# Nanobody variants against CsaA

The target is CsaA, a putative bacterial chaperone.

Target sequence: MTPFEAFNEVDIRIGEVVRVELNEKANKPAYKFWINFGELGEKTTSAQYTKLYSPEELVGQQVVCAVNLGSRKIAGFTSEVLMLGVDRAPGEVVYLTTERPVALGSKIF

Starting nanobody (VHH): DVQLVESGGGLVQPGGSLRLSCAASGFLDNIAAMSWFRQAPGKEREFIGAIFLFSGSTYYADSEKGRFTISRDNSKNTLYLQMNSLRPEDTAVYYCAAVERRRPGEGGPRLYWGQGTLVTVSS

Co-folded model of the target and the binder:
């Protein structure tokens, strides 16, 4: 499998954050996210974006997620997607977004 | 700059209804979502629901499903919260909020709050 073929196997989509809550059962500080992917429907994830952001400021933002890596439960919450981010310092995870709004469910290439 | 002004709060008996309004003014072009929150005495601020300006969809916290409805009048830049079947536990200050899409170089996106409107549900 070439690197190009491997990249194309990961399904990466744009979603809109509709709800964020603290995941009180998580061992490390984490938020529960509910994310609207348009025709792909709503999907959930738990992710460690608690250091730089309040829940209120995350609602309505467009985020970049891998949607085909499989589901798992994290602290009793289903994680259906991987919300892509970058560490700018230890524990300071910055989420990825679009430069301007795009259609929900838009595929990354 | 965005300003949000809530109105329509007051005293209502259990089982009653109220409609809250949130008039938005200023530069609204970069607002991603408008939301309702409430805070009862001695409690944390609680999310009620939101309308998302790009998608047009609404979203409600599970605890408020079926009693509360969020709507928006685009021509007047006004967000509404229709509250039905009110209970004493709904007594709180109700806040309107708006969040900008992320701005480069300024940290997180700007978050705007109204001053709140008091709803008291009592016999």
């Amino acid at each position: 499998m070439t690197p190009f073929e491997a990249f194309n196997e990961v399904d990466i989509r744009i979603g809109e954050v509709v709800r964020v809550e603290l995941n009180e059962k998580a061992n490390k500080p984490a938020y529960k996210f509910w994310i609207n992917f348009g025709e792909l429907g709503e999907k959930t994830t738990s992710a460690q974006y608690t250091k730089l952001y309040s829940p209120e400021e995350l609602v309505g933002q467009q985020v970049v997620c891998a949607v085909n890596l499989g589901s798992r439960k994290i602290a009793g919450f289903t994680s259906e997607v991987l919300m892509l981010g970058v560490d700018r310092a230890p524990g300071e995870v910055v989420y990825l977004t679009t430069e301007r709004p795009v259609a929900l469910g838009s595929k990354i290439f | 700059d965005v300003q949000l002004v809530e109105s329509g709060g007051g005293l209502v008996q259990p089982g009653g209804s109220l409609r809250l309004s949130c008039a938005a003014s200023g530069f609204l072009d970069n607002i991603a979502a408008m939301s309702w929150f409430r805070q009862a005495p001695g409690k944390e601020r609680e999310f009620i629901g939101a309308i998302f300006l790009f998608s047009g969809s609404t979203y409600y916290a599970d605890s408020e499903k079926g009693r509360f409805t969020i709507s928006r009048d685009n021509s007047k830049n006004t967000l509404y919260l229709q509250m039905n079947s009110l209970r004493p536990e709904d007594t709180a200050v109700y806040y309107c909020a708006a969040v900008e899409r992320r701005r480069p170089g300024e940290g997180g996106p700007r978050l705007y709050w109204g001053q709140g409107t008091l709803v008291t549900v009592s016999s």

Numbering is sequential along each chain and follows no antibody scheme. The site spans a strand carrying E16, V18 and R19, a helix carrying E56 and E57, the stretch from V59 to Q61, and a loop around P101. The binder's CDR2 meets the strand, CDR1 lies by target G60, CDR3 reaches from the helix to the loop, and framework residues F37 and W113 rest on target E56.

Every structure and binding outcome here is computed, and none comes from an experiment.

## Trial 1: S57->R

Built from the starting design, the S57->R variant is predicted to be the weaker binder. In CDR2, S57 only grazes target E16 and N36. The arginine variant has no reliably modelled pose, so contacts cannot explain the loss. Serine stays.

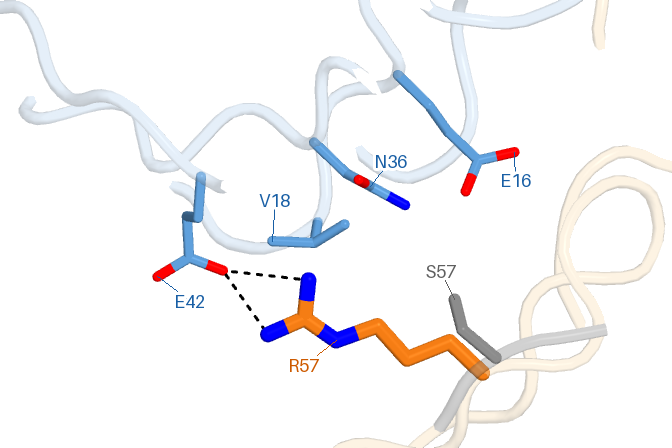
S57->R, with the old side chain gray, the new one orange, and target E16, V18, N36 and E42 blue. Only one of the repeated predictions is pictured each time, with dashes for its possible hydrogen bonds; the description keeps to bonds found in a majority of the models.

## Trial 2: L111->Y

With L111->Y, the binder is expected to fall far behind the best design so far. This CDR3 leucine rests against target E56. A bulkier ring may not fit beside the helix, though the variant cannot be placed with confidence. Leucine stays.

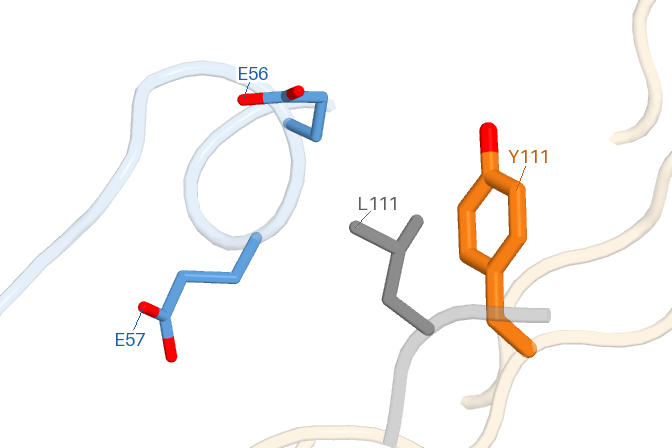
L111->Y beside target E56 and E57.

## Trial 3: F52->Y

The prediction for F52->Y is that binding drops sharply. In CDR2, F52 lies against target E16, V18, V59 and G60. Tyrosine adds just a hydroxyl, which suggests there is little spare room, but no dependable pose is available to confirm this. The swap is dropped.

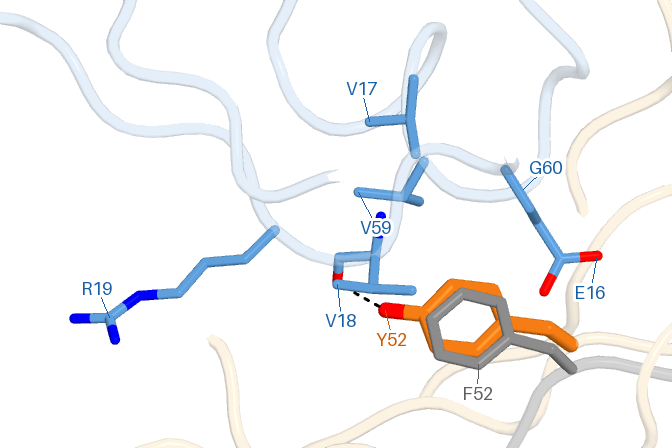
F52->Y among target E16, V18, V59 and G60.

## Trial 4: F52->A

The F52->A variant is modelled as a much stronger binder than the best design so far. Of the ring's target contacts, alanine keeps only E16. Binder Y59 leaves target R19 to hydrogen bond with target E16 and N36, while binder A32 loses target G60. The ring may have crowded the interface, so that removing it lets CDR2 settle better. A52 is carried forward.

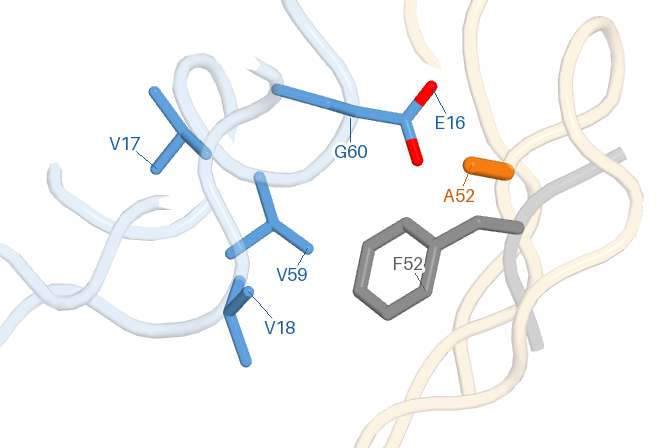
F52->A with target E16, V18, V59 and G60.

## Trial 5: R101->Y

Carrying R101->Y, the binder is predicted to underperform the best design so far. This CDR3 arginine lies against target R100 and P101 and hydrogen bonds to the backbone of T98. Tyrosine keeps these contacts, touches target Q62 and adds hydrogen bonds to T97 and T98. The richer contacts leave the loss unexplained. Arginine stays.

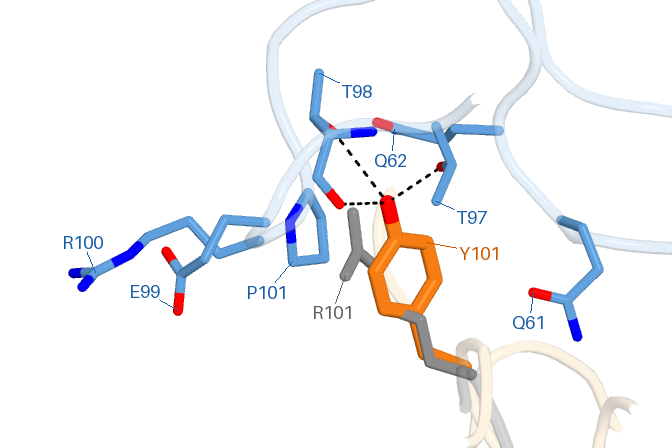
R101->Y near target Q62, T97, T98, R100 and P101.

## Trial 6: Y59->L

For Y59->L, computed binding is down. The CDR2 tyrosine hydrogen bonds to target E16 and N36 and leans on V18, whereas leucine touches target R19 instead. Losing the hydroxyl's bonds probably outweighs the packing gained by binder A32, A33 and F54. Tyrosine stays.

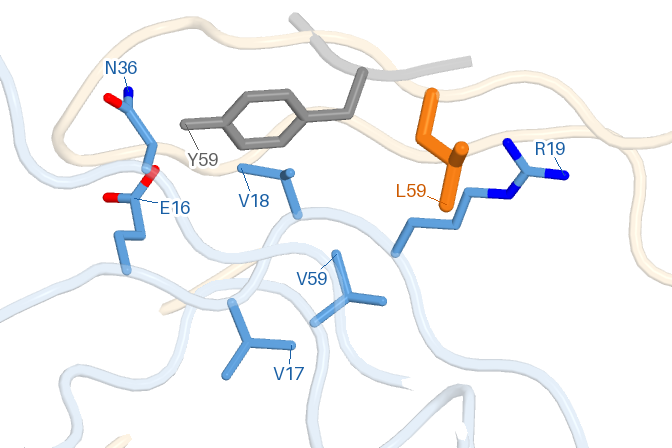
Y59->L with target E16, V18, R19 and N36.

## Trial 7: A33->M

Made from the best design so far, the A33->M variant is predicted to bind far more weakly. In CDR1, A33 just brushes target V59 and G60. Methionine presses against both, and binder A52 loses target E16, suggesting that the longer side chain props the surfaces apart. Alanine stays.

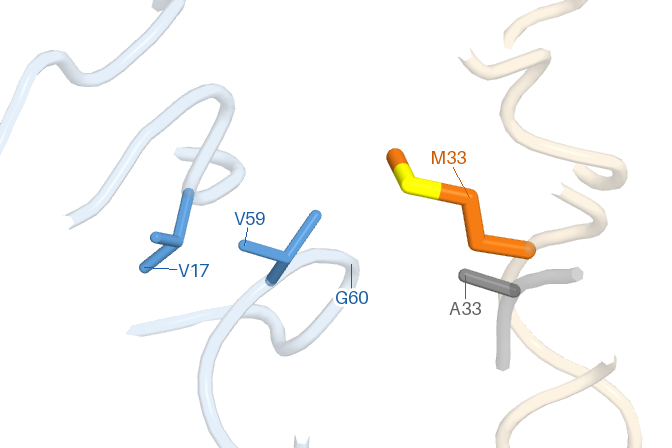
A33->M facing target V17, V59 and G60.

## Trial 8: G108->R

With G108->R included, the design is expected to outbind the best design so far. This CDR3 glycine has no lasting target contact. Arginine forms a salt bridge with target E57 and a hydrogen bond to the backbone of target L52, so a positive charge beside the acidic helix plausibly explains the gain. Elsewhere, binder F54 gains a backbone hydrogen bond to target E16, while binder Y59 lets go of target E16, V18 and N36. R108 is carried forward.

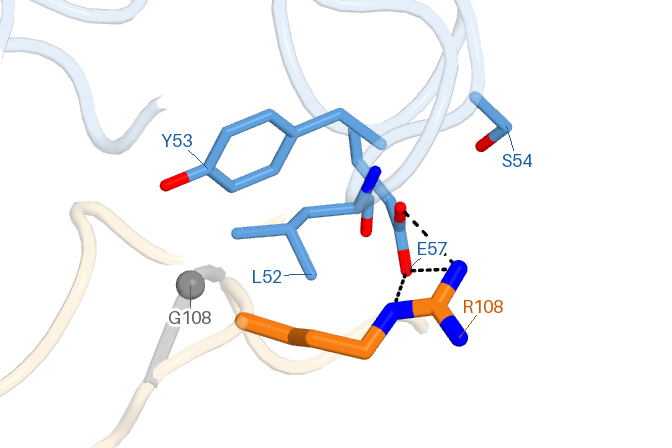
G108->R beside target L52, Y53 and E57.

## Trial 9: G107->L

The call for G107->L is that predicted binding goes up. Leucine preserves this CDR3 position's backbone hydrogen bond to target Y53 and adds packing against target L52 and R88. It probably helps by covering nonpolar surface that glycine leaves bare. L107 is carried forward with A52 and R108.

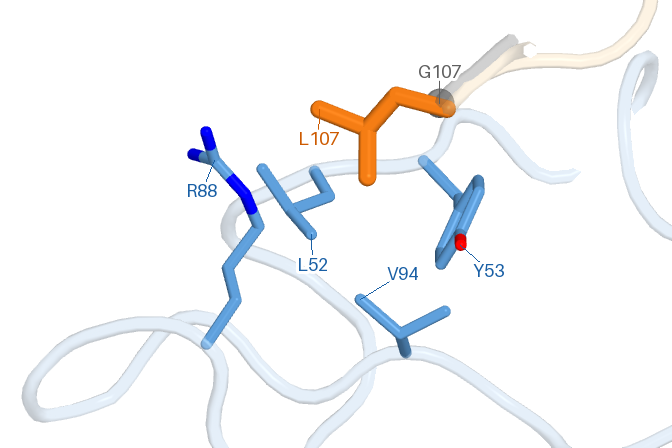
G107->L with target L52, Y53, R88 and V94.

## Trial 10: A32->S

The A32->S variant is modelled as neither stronger nor weaker than the best design so far. Either residue at this CDR1 position sits against target G60, and the hydroxyl finds no new target partner. Alanine stays.

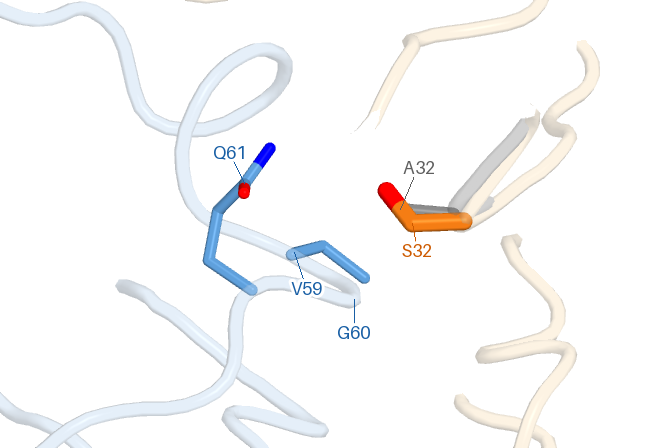
A32->S near target V59, G60 and Q61.

## Trial 11: R101->W

With R101->W, predicted binding closely tracks that of the best design so far. Arginine now hydrogen bonds to target T98 and R100. Tryptophan gives these up but keeps target P101 and bonds to the backbone of G60, apparently an even trade. Its result also shows that an aromatic ring alone cannot account for tyrosine's loss here. Arginine stays.

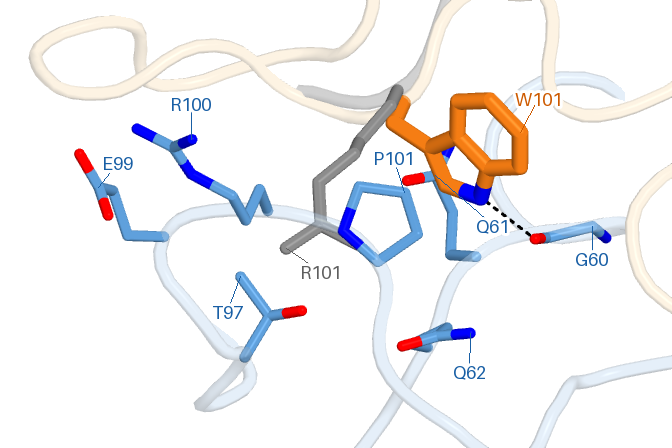
R101->W among target G60, R100 and P101.

## Trial 12: S55->R

For S55->R, the prediction is weaker binding. This CDR2 serine hydrogen bonds to target E16 through both backbone and side chain. Arginine might seem a match for a glutamate, yet it loses those bonds and lies against target L104. A short polar group seems to suit the geometry better, and serine stays.

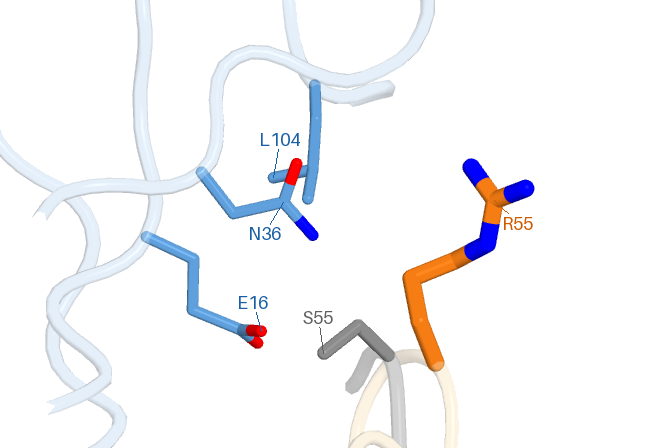
S55->R with target E16, N36 and L104.

## Trial 13: V99->N

The V99->N variant is computed to bind about as well as the best design so far. Like valine, asparagine at this CDR3 position touches target E57, and it adds hydrogen bonds to the target backbone at E56, E57 and V59. These may only repay the cost of stripping water from the amide. Valine stays.

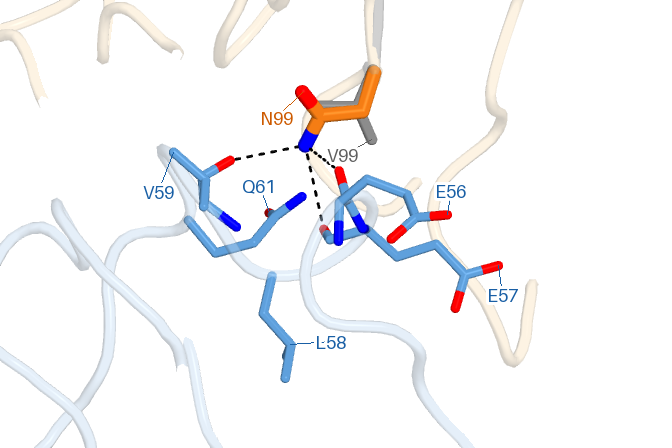
V99->N beside target E56, E57 and V59.

## Trial 14: L53->H

Carrying L53->H, the binder is expected to stay level with the best design so far. Both side chains merely skim target E16, so this CDR2 position probably contributes little. Leucine stays.

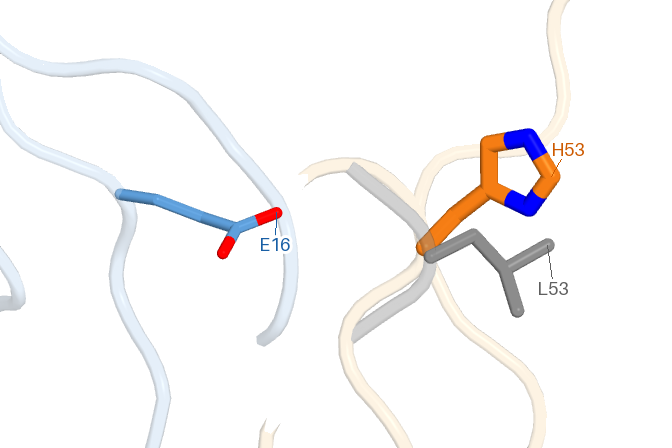
L53->H near target E16.

## Trial 15: A33->I

For A33->I, predicted binding falls steeply. Alanine now rests on target V59, and isoleucine reaches G60 as well. Binder A52 loses its packing on target E16, and binder F54 and S55 lose their backbone bonds to it, although binder Y59 and D62 gain contacts along that strand. As with methionine, bulk here appears to displace CDR2. Alanine stays.

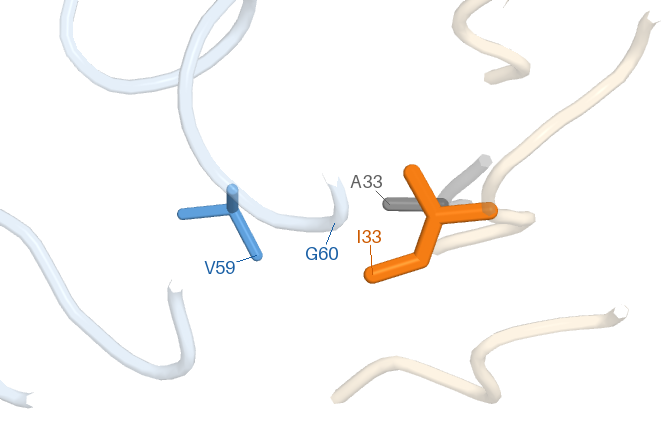
A33->I facing target V59 and G60.

## Trial 16: R102->G

The R102->G variant is predicted to be a far weaker binder than the best design so far. This CDR3 arginine hydrogen bonds to target Y53 and the backbone of Y95, and lies along Y95. Glycine keeps only the position's backbone bond to target Q61, and CDR2 loses its backbone bonds to target E16. The missing side chain and a floppier loop may both contribute. Arginine stays.

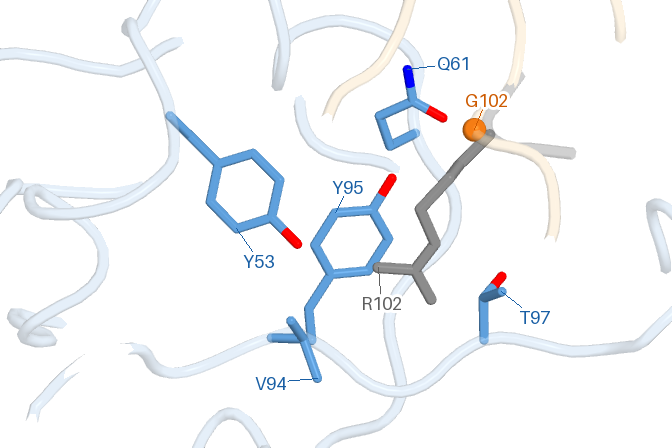
R102->G with target Y53, Q61 and Y95.

## The resulting design: F52->A/G107->L/G108->R

The best design overall carries F52->A/G107->L/G108->R and is predicted to bind far more strongly than the start, in a confidently modelled pose.

Final sequence: DVQLVESGGGLVQPGGSLRLSCAASGFLDNIAAMSWFRQAPGKEREFIGAIALFSGSTYYADSEKGRFTISRDNSKNTLYLQMNSLRPEDTAVYYCAAVERRRPGELRPRLYWGQGTLVTVSS

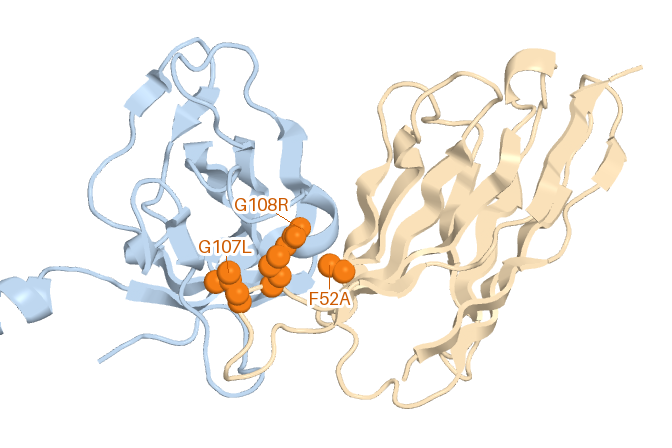
The whole final complex, with the target pale blue, the binder pale orange and the side chains changed from the start as orange spheres.

## What this target wants

In the binder's CDR3, the predictions favor arginine at 102 to engage target Y53 and Y95, leucine at 107 against target L52 and R88, and arginine at 108 to pair with target E57. Leucine suits 111, beside target E56, and arginine or tryptophan suits 101. Tyrosine is disfavored at both.

In CDR1 and CDR2, they favor small side chains: alanine at 33 and 52, and serine at 55 to hydrogen bond with target E16. Tyrosine is preferred to leucine at binder position 59. The swaps tried at 32, 53 and 99 make little difference.

The predictions argue against bulk at binder positions 33 and 52, arginine at 55 or 57, and removing the side chain at 102. Added contacts alone do not ensure better predicted binding, so each swap is best judged across the whole interface.